The target was a bacterial DUF6883 domain-containing protein.

Target sequence: MRIRPDATISRDKLVKYLLVSRPWDDKSVFLSRAGYTLANPDDLEHAIRELAASVGASEDARNEYGVFWRVEGELVGPLARLAVELIWMRRQINERFPFVALKPRRVPKKPAKPGDSHVA

Starting nanobody, numbered sequentially along the chain: QVQLQESGGGSVQPGGSLTLSCAASGYTSSIFAYGWFRQAPGKENEGVAAIFTNDGSTTYADSVKGRFTISRDNAKDTVYLRMNSLKPEDTAIYYCASRGTTSVRPVRFEYWGQGTQVTVSS

Every structure and outcome here reflects a prediction model's view of the interface, not a laboratory measurement.

## Mutant 1: Val107Leu

Swapping Val107 in the nanobody's CDR3 for leucine left predicted binding about the same. Valine had rested against the target's Gly77 and Pro78, and the longer leucine kept those contacts while also reaching target Asp43 and His46. Laying a hydrocarbon against these polar residues apparently added little. The starting design remained the template, the best design so far and the base for the next swap.

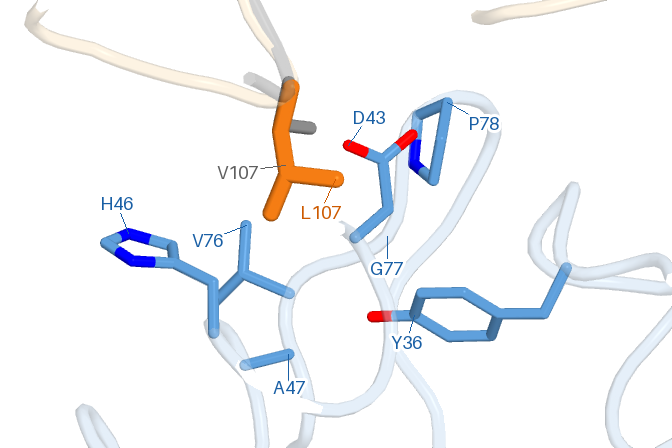
Val107Leu near target Asp43, His46, Gly77 and Pro78, with the old side chain in gray, the new one in orange and target residues in blue. Throughout, dashed lines are the polar contacts of just the one model drawn; only those that persist from model to model count as bonds in the text.

## Mutant 2: Phe52Asn

The CDR2 swap Phe52Asn was predicted to diminish binding. Phenylalanine had lain against Ala39 and Asn40 in a target loop, but with asparagine the nanobody could not be placed reliably. A small polar amide probably could not replace the ring's broad packing surface, and the template kept Phe52.

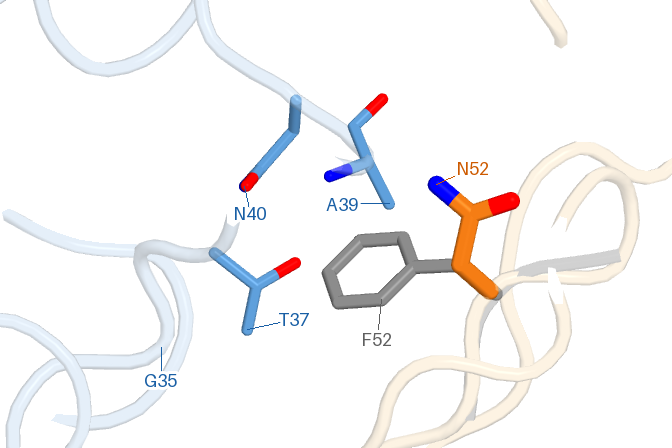
Phe52Asn, laid onto the template's pose, beside target Gly35, Thr37, Ala39 and Asn40.

## Mutant 3: Phe109His

With Phe109His in CDR3, the mutant came out behind in the prediction and was set aside. Phe109 had only grazed target Pro78, yet the smaller, more polar histidine left the binding mode uncertain. So light a contact hardly explained the loss. The phenyl ring may also have helped hold CDR3 in shape.

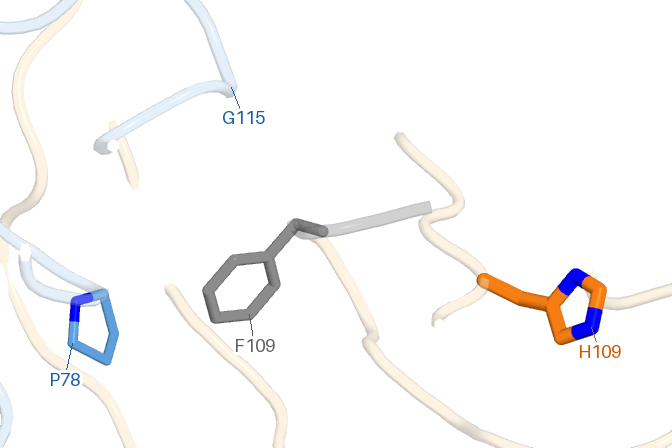
Phe109His, overlaid on the template's pose, with target Pro78 and Gly115.

## Mutant 4: Phe32Leu and Phe109Ser

Pairing Phe32Leu in CDR1 with Phe109Ser in CDR3 reduced predicted binding. In the template, Phe32 had leaned on target Asn40 and Phe109 had brushed target Pro78. With both rings gone, no dependable complex emerged. Lost aromatic packing was a plausible cause, though this mutant could not show how much each swap mattered. Neither was kept.

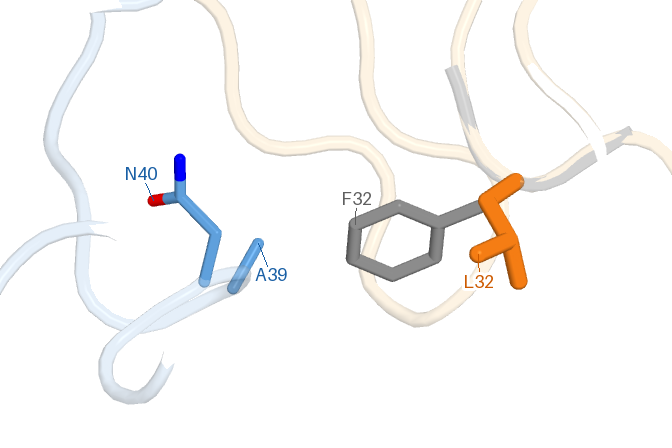
Phe32Leu from the double mutant, placed on the template's pose near target Ala39 and Asn40.

## Mutant 5: Phe52Gln and Ser57Ile

A mutant carrying Phe52Gln and Ser57Ile, both in CDR2, was predicted to bind worse. Glutamine removed the ring that had covered target Ala39 and Asn40, while isoleucine removed the hydroxyl that had hydrogen-bonded to target Thr37. Either loss could have contributed to the nanobody's uncertain placement, and the template stayed as it was.

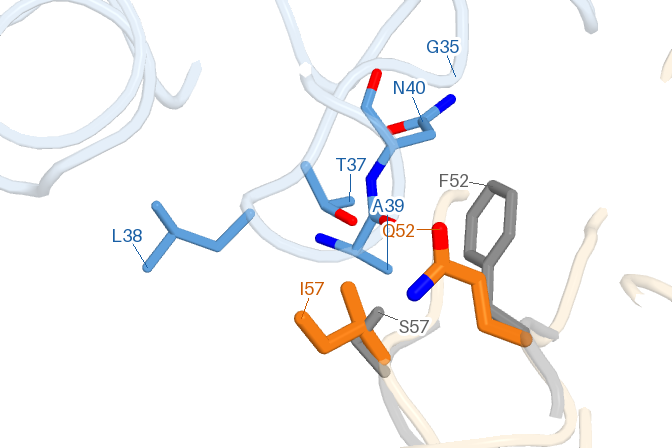
Phe52Gln and Ser57Ile, superimposed on the template's pose, along target Gly35 and Thr37 through Asn40.

## Mutant 6: Asp55Glu

Asp55Glu, in CDR2, came out ahead in the prediction. Aspartate had sat against target Ala39, whereas glutamate, with the same charge and an extra methylene, made no persistent contact with the target. The contacts therefore did not account for the gain. Glu55 was carried into the new template.

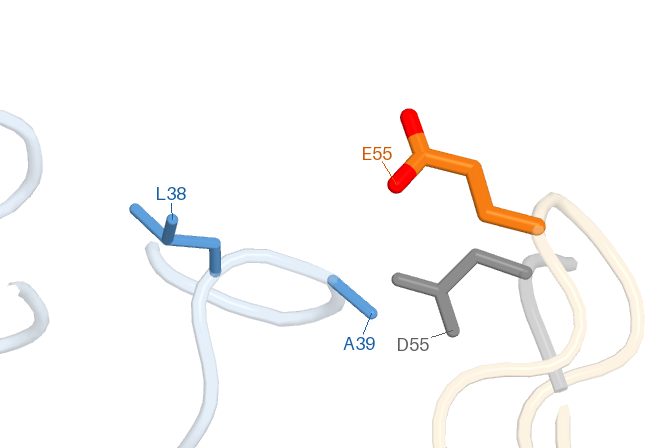
Asp55Glu next to target Leu38 and Ala39.

## Mutant 7: Phe52Tyr

The swap Phe52Tyr was predicted to boost binding. Tyrosine preserved this CDR2 position's packing against target Ala39 and Asn40, and it added hydrogen bonds to Asn40 and to the backbone of target Gly35. A loop that offers both a packing surface and accessible polar groups can suit a ring tipped with a hydroxyl, which was the likely advantage here. Tyr52 joined Glu55 in the template.

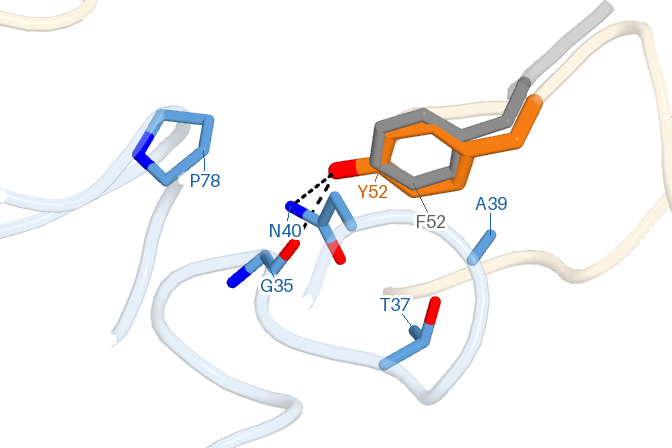
Phe52Tyr among target Gly35, Thr37, Ala39, Asn40 and Pro78.

## Mutant 8: Phe32Leu

Made on its own, Phe32Leu sharply reduced predicted binding. The CDR1 ring had rested on target Asn40, and leucine yielded no trustworthy arrangement of the two proteins. Leucine is hydrophobic too, but branched rather than flat, so the ring's shape seemed to matter. The swap was thus harmful without Phe109Ser, at least in this template, and Phe32 stayed.

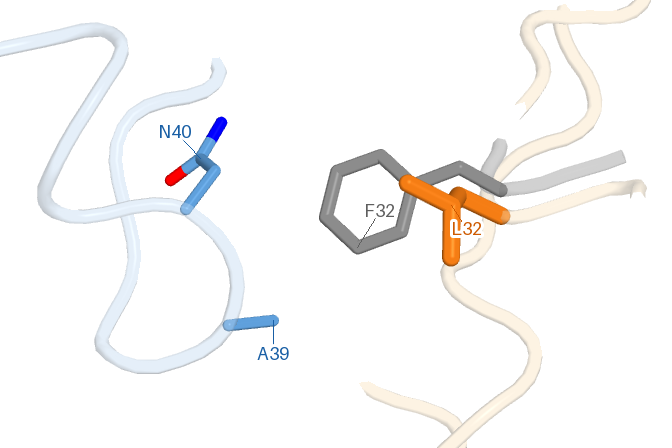
Phe32Leu beside target Ala39 and Asn40.

## Mutant 9: Phe32Glu and Tyr52Thr

The combination of Phe32Glu and Tyr52Thr was far inferior by the score and was dropped. Both original rings had met target Asn40, with Tyr52 also engaging target Gly35 and Ala39. A charged side chain in CDR1 and a short one in CDR2 left the docking unresolved, probably because together they stripped the aromatic cover from this target loop. Their separate effects could not be told apart.

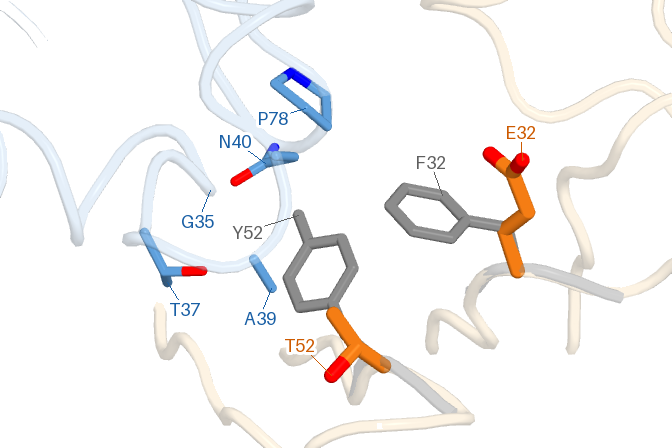
Phe32Glu and Tyr52Thr, laid onto the template's pose, near target Gly35, Thr37, Ala39 and Asn40.

## Mutant 10: Ser103Gln

Predicted binding was essentially unchanged by Ser103Gln in CDR3. Serine had made only glancing contact with target His46, and glutamine found no lasting partner on the target despite its greater reach. The position appeared to lie at the fringe of the interface, where either polar side chain would serve. The template kept serine.

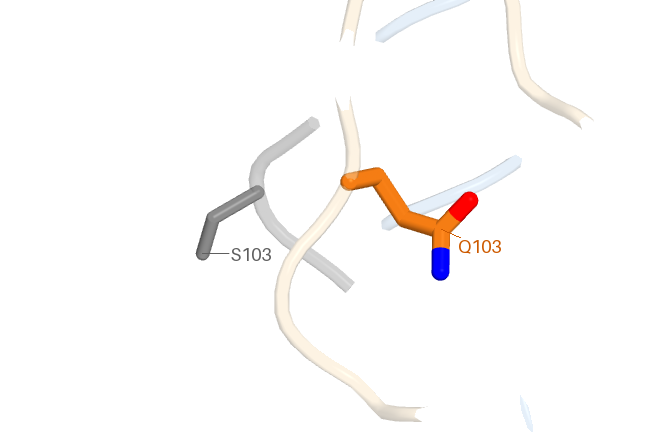
Ser103Gln, with the template laid onto the mutant's pose and no target residue near enough to draw.

## Mutant 11: Tyr52Glu

The Tyr52Glu mutant was predicted to bind much worse. Tyrosine had combined packing on target Ala39 and Asn40 with hydrogen bonds to the same loop, and glutamate gave no convincing complex. A carboxylate has no aromatic face and normally cannot donate a hydrogen bond, so it was probably a poor substitute in both roles. Tyr52 was retained.

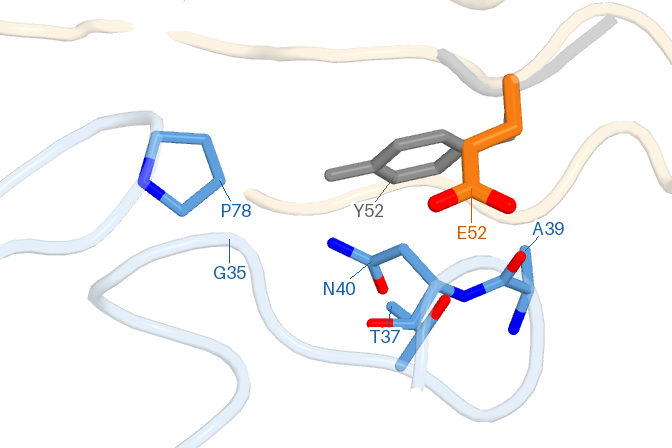
Tyr52Glu, overlaid on the template's pose, with target Gly35, Thr37, Ala39 and Asn40.

## Mutant 12: Phe109Leu

Phe109Leu fell far behind in the prediction and was not adopted. In this template the CDR3 phenylalanine packed against target Pro78, while the leucine mutant had no well-defined position on the target. Aromatic rings often stack favorably on proline. Since histidine had also fared worse, the site seemed to need a side chain that was both aromatic and strongly hydrophobic.

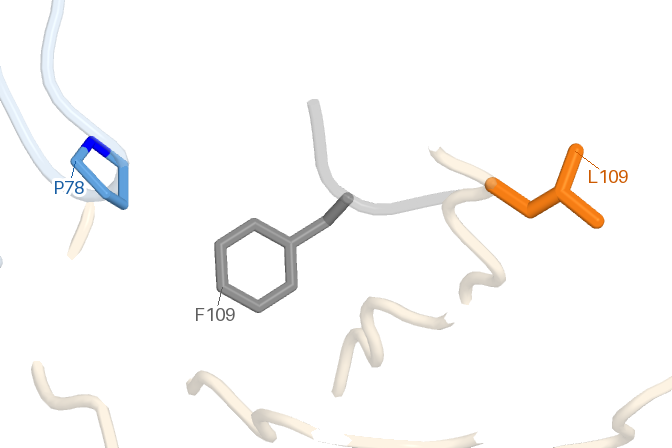
Phe109Leu, placed on the template's pose, beside target Pro78.

## Mutant 13: Arg99Val

In CDR3, Arg99Val was predicted to diminish binding greatly. Arginine had formed a salt bridge with Asp43 on a target helix. Valine, short and neutral, could supply neither the reach nor the positive charge, and the modelled complex became unreliable. The charge pair was likely an anchor of the interface, and Arg99 remained in the template.

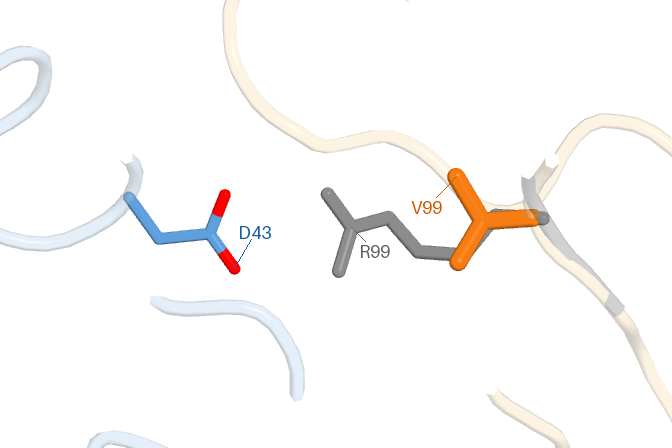
Arg99Val, superimposed on the template's pose, with target Asp43.

## Mutant 14: Tyr52His

Predicted binding dropped steeply with Tyr52His, and the template was unchanged. Where tyrosine had engaged target Gly35, Ala39 and Asn40, histidine produced no clear binding mode. Histidine is aromatic and can form hydrogen bonds, but it is shorter and more polar. Taken with the earlier swaps here, this suggested that a six-membered ring provided the basic fit and that tyrosine's hydroxyl improved on it.

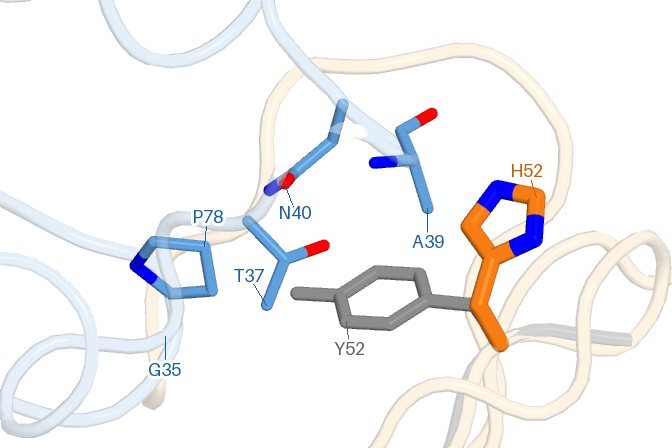
Tyr52His, laid onto the template's pose, among target Gly35, Thr37, Ala39 and Asn40.

## Mutant 15: Gly100Leu and Val107Gly

Two CDR3 swaps, Gly100Leu and Val107Gly, together improved predicted binding. Position 100 had no stable target contact before or after. Val107 had been touching target Asp43 and Pro78, whereas Gly107 hydrogen-bonded to Asp43 through its own backbone. The nanobody also shifted, bringing its Pro106 back against target His46 and its framework Glu44 near target Asp116, a potentially repulsive pairing.

Glycine may have let the backbone approach the target helix, and leucine may have reshaped CDR3 from within, but neither swap was tested alone. Both entered the template.

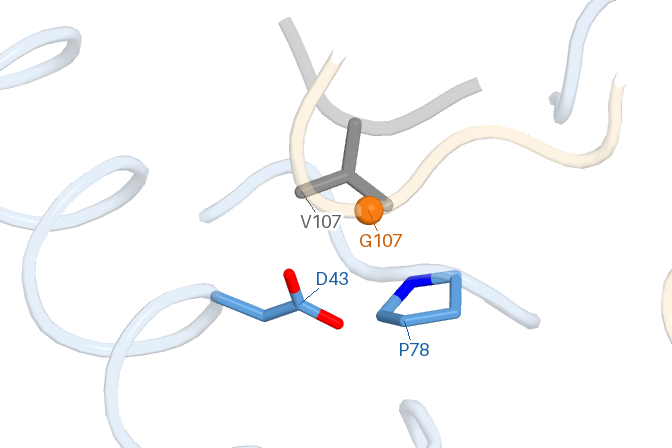
Val107Gly from the double mutant, near target Asp43 and Pro78.

## Mutant 16: Ala50Leu

The CDR2 swap Ala50Leu was inferior by the score. Alanine had touched target Leu79, and leucine reached target Pro78 as well. Elsewhere, the nanobody's Pro106 gained contact with target Asp43 and its Glu44 moved away from target Asp116, but its framework Phe37 lost contact with Leu79. The added bulk may have disturbed a snug fit around Leu79, outweighing those apparent benefits. Ala50 was kept.

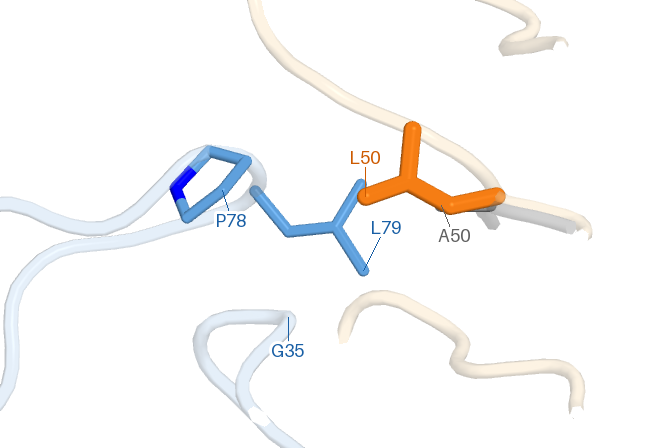
Ala50Leu with target Gly35, Pro78 and Leu79.

## Mutant 17: Glu55Trp

With Glu55Trp, the nanobody was predicted to bind far worse. Glu55 had by now settled against target Ala39, and tryptophan left the complex poorly defined. The large indole may have crowded this edge of CDR2, or the loss of an acidic, water-friendly group may have mattered. The swap was discarded.

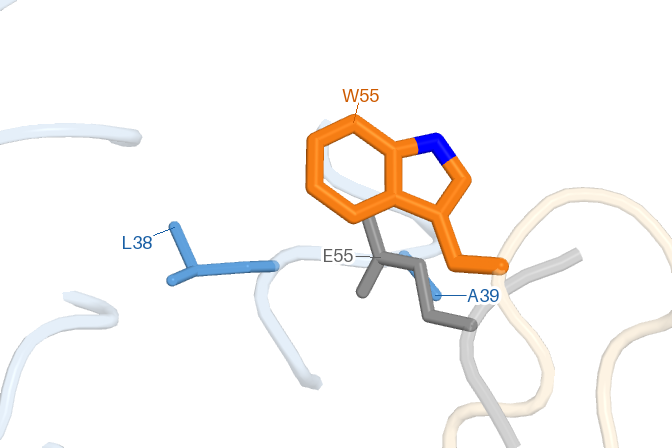
Glu55Trp, overlaid on the template's pose, beside target Leu38 and Ala39.

## Mutant 18: Glu55Asp

Glu55Asp, a return to the starting residue, was superior by the score and was kept. Aspartate still lay against target Ala39, and the nanobody's neighboring Asn54 regained its packing on Ala39 and its hydrogen bond to that residue's backbone. The shorter side chain may have let CDR2 sit closer in the shifted pose. Glutamate had been favored before positions 52, 100 and 107 changed, so the preference evidently depended on the rest of the design.

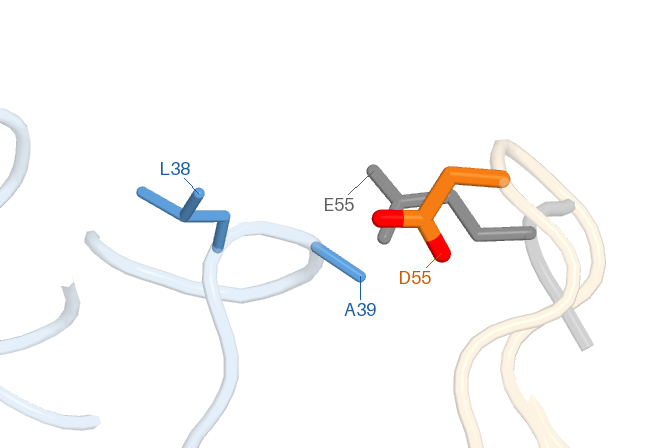
Glu55Asp next to target Leu38 and Ala39.

## The resulting design

Mutant 18 was the best overall and was predicted to bind far better than the starting nanobody. It had a confidently modelled interface and differed from the start by Phe52Tyr, Gly100Leu and Val107Gly.

Final sequence: QVQLQESGGGSVQPGGSLTLSCAASGYTSSIFAYGWFRQAPGKENEGVAAIYTNDGSTTYADSVKGRFTISRDNAKDTVYLRMNSLKPEDTAIYYCASRLTTSVRPGRFEYWGQGTQVTVSS

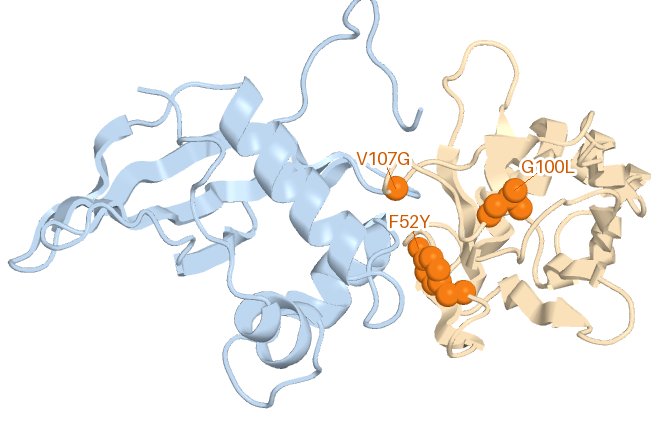
The whole final complex, with the target in pale blue, the nanobody in pale orange and the side chains changed from the start as orange spheres.

Along the target loop from Gly35 to Asn40, the predictions favored aromatic rings on the binder: phenylalanine at 32 and tyrosine at 52, the latter both packing and hydrogen-bonding. The binder's small polar Asn54, Ser57 and Thr59 lined the same stretch. An acidic residue suited position 55, with aspartate preferred in the final setting.

At the target's helices, the favored design paired its Arg99 with target Asp43 and its framework Asp62 with target Arg33, while its Pro106 rested on target His46. Glycine at 107, introduced together with leucine at 100, offered its backbone to Asp43. Around target Pro78 and Leu79, the predictions favored a close hydrophobic fit from the binder's Phe109, Phe37 and small Ala50, beside a backbone hydrogen bond from its Gly47. Of these supporting positions, 37, 47, 54, 59, 62 and 106 were never varied, so their roles rested on modelled contacts alone.

The predictions argued against smaller or nonaromatic replacements for the rings at binder positions 32, 52 and 109, against giving up the arginine at 99, and against bulky residues at 50 or 55. Simply lengthening the side chain at 103 or 107 brought no predicted gain.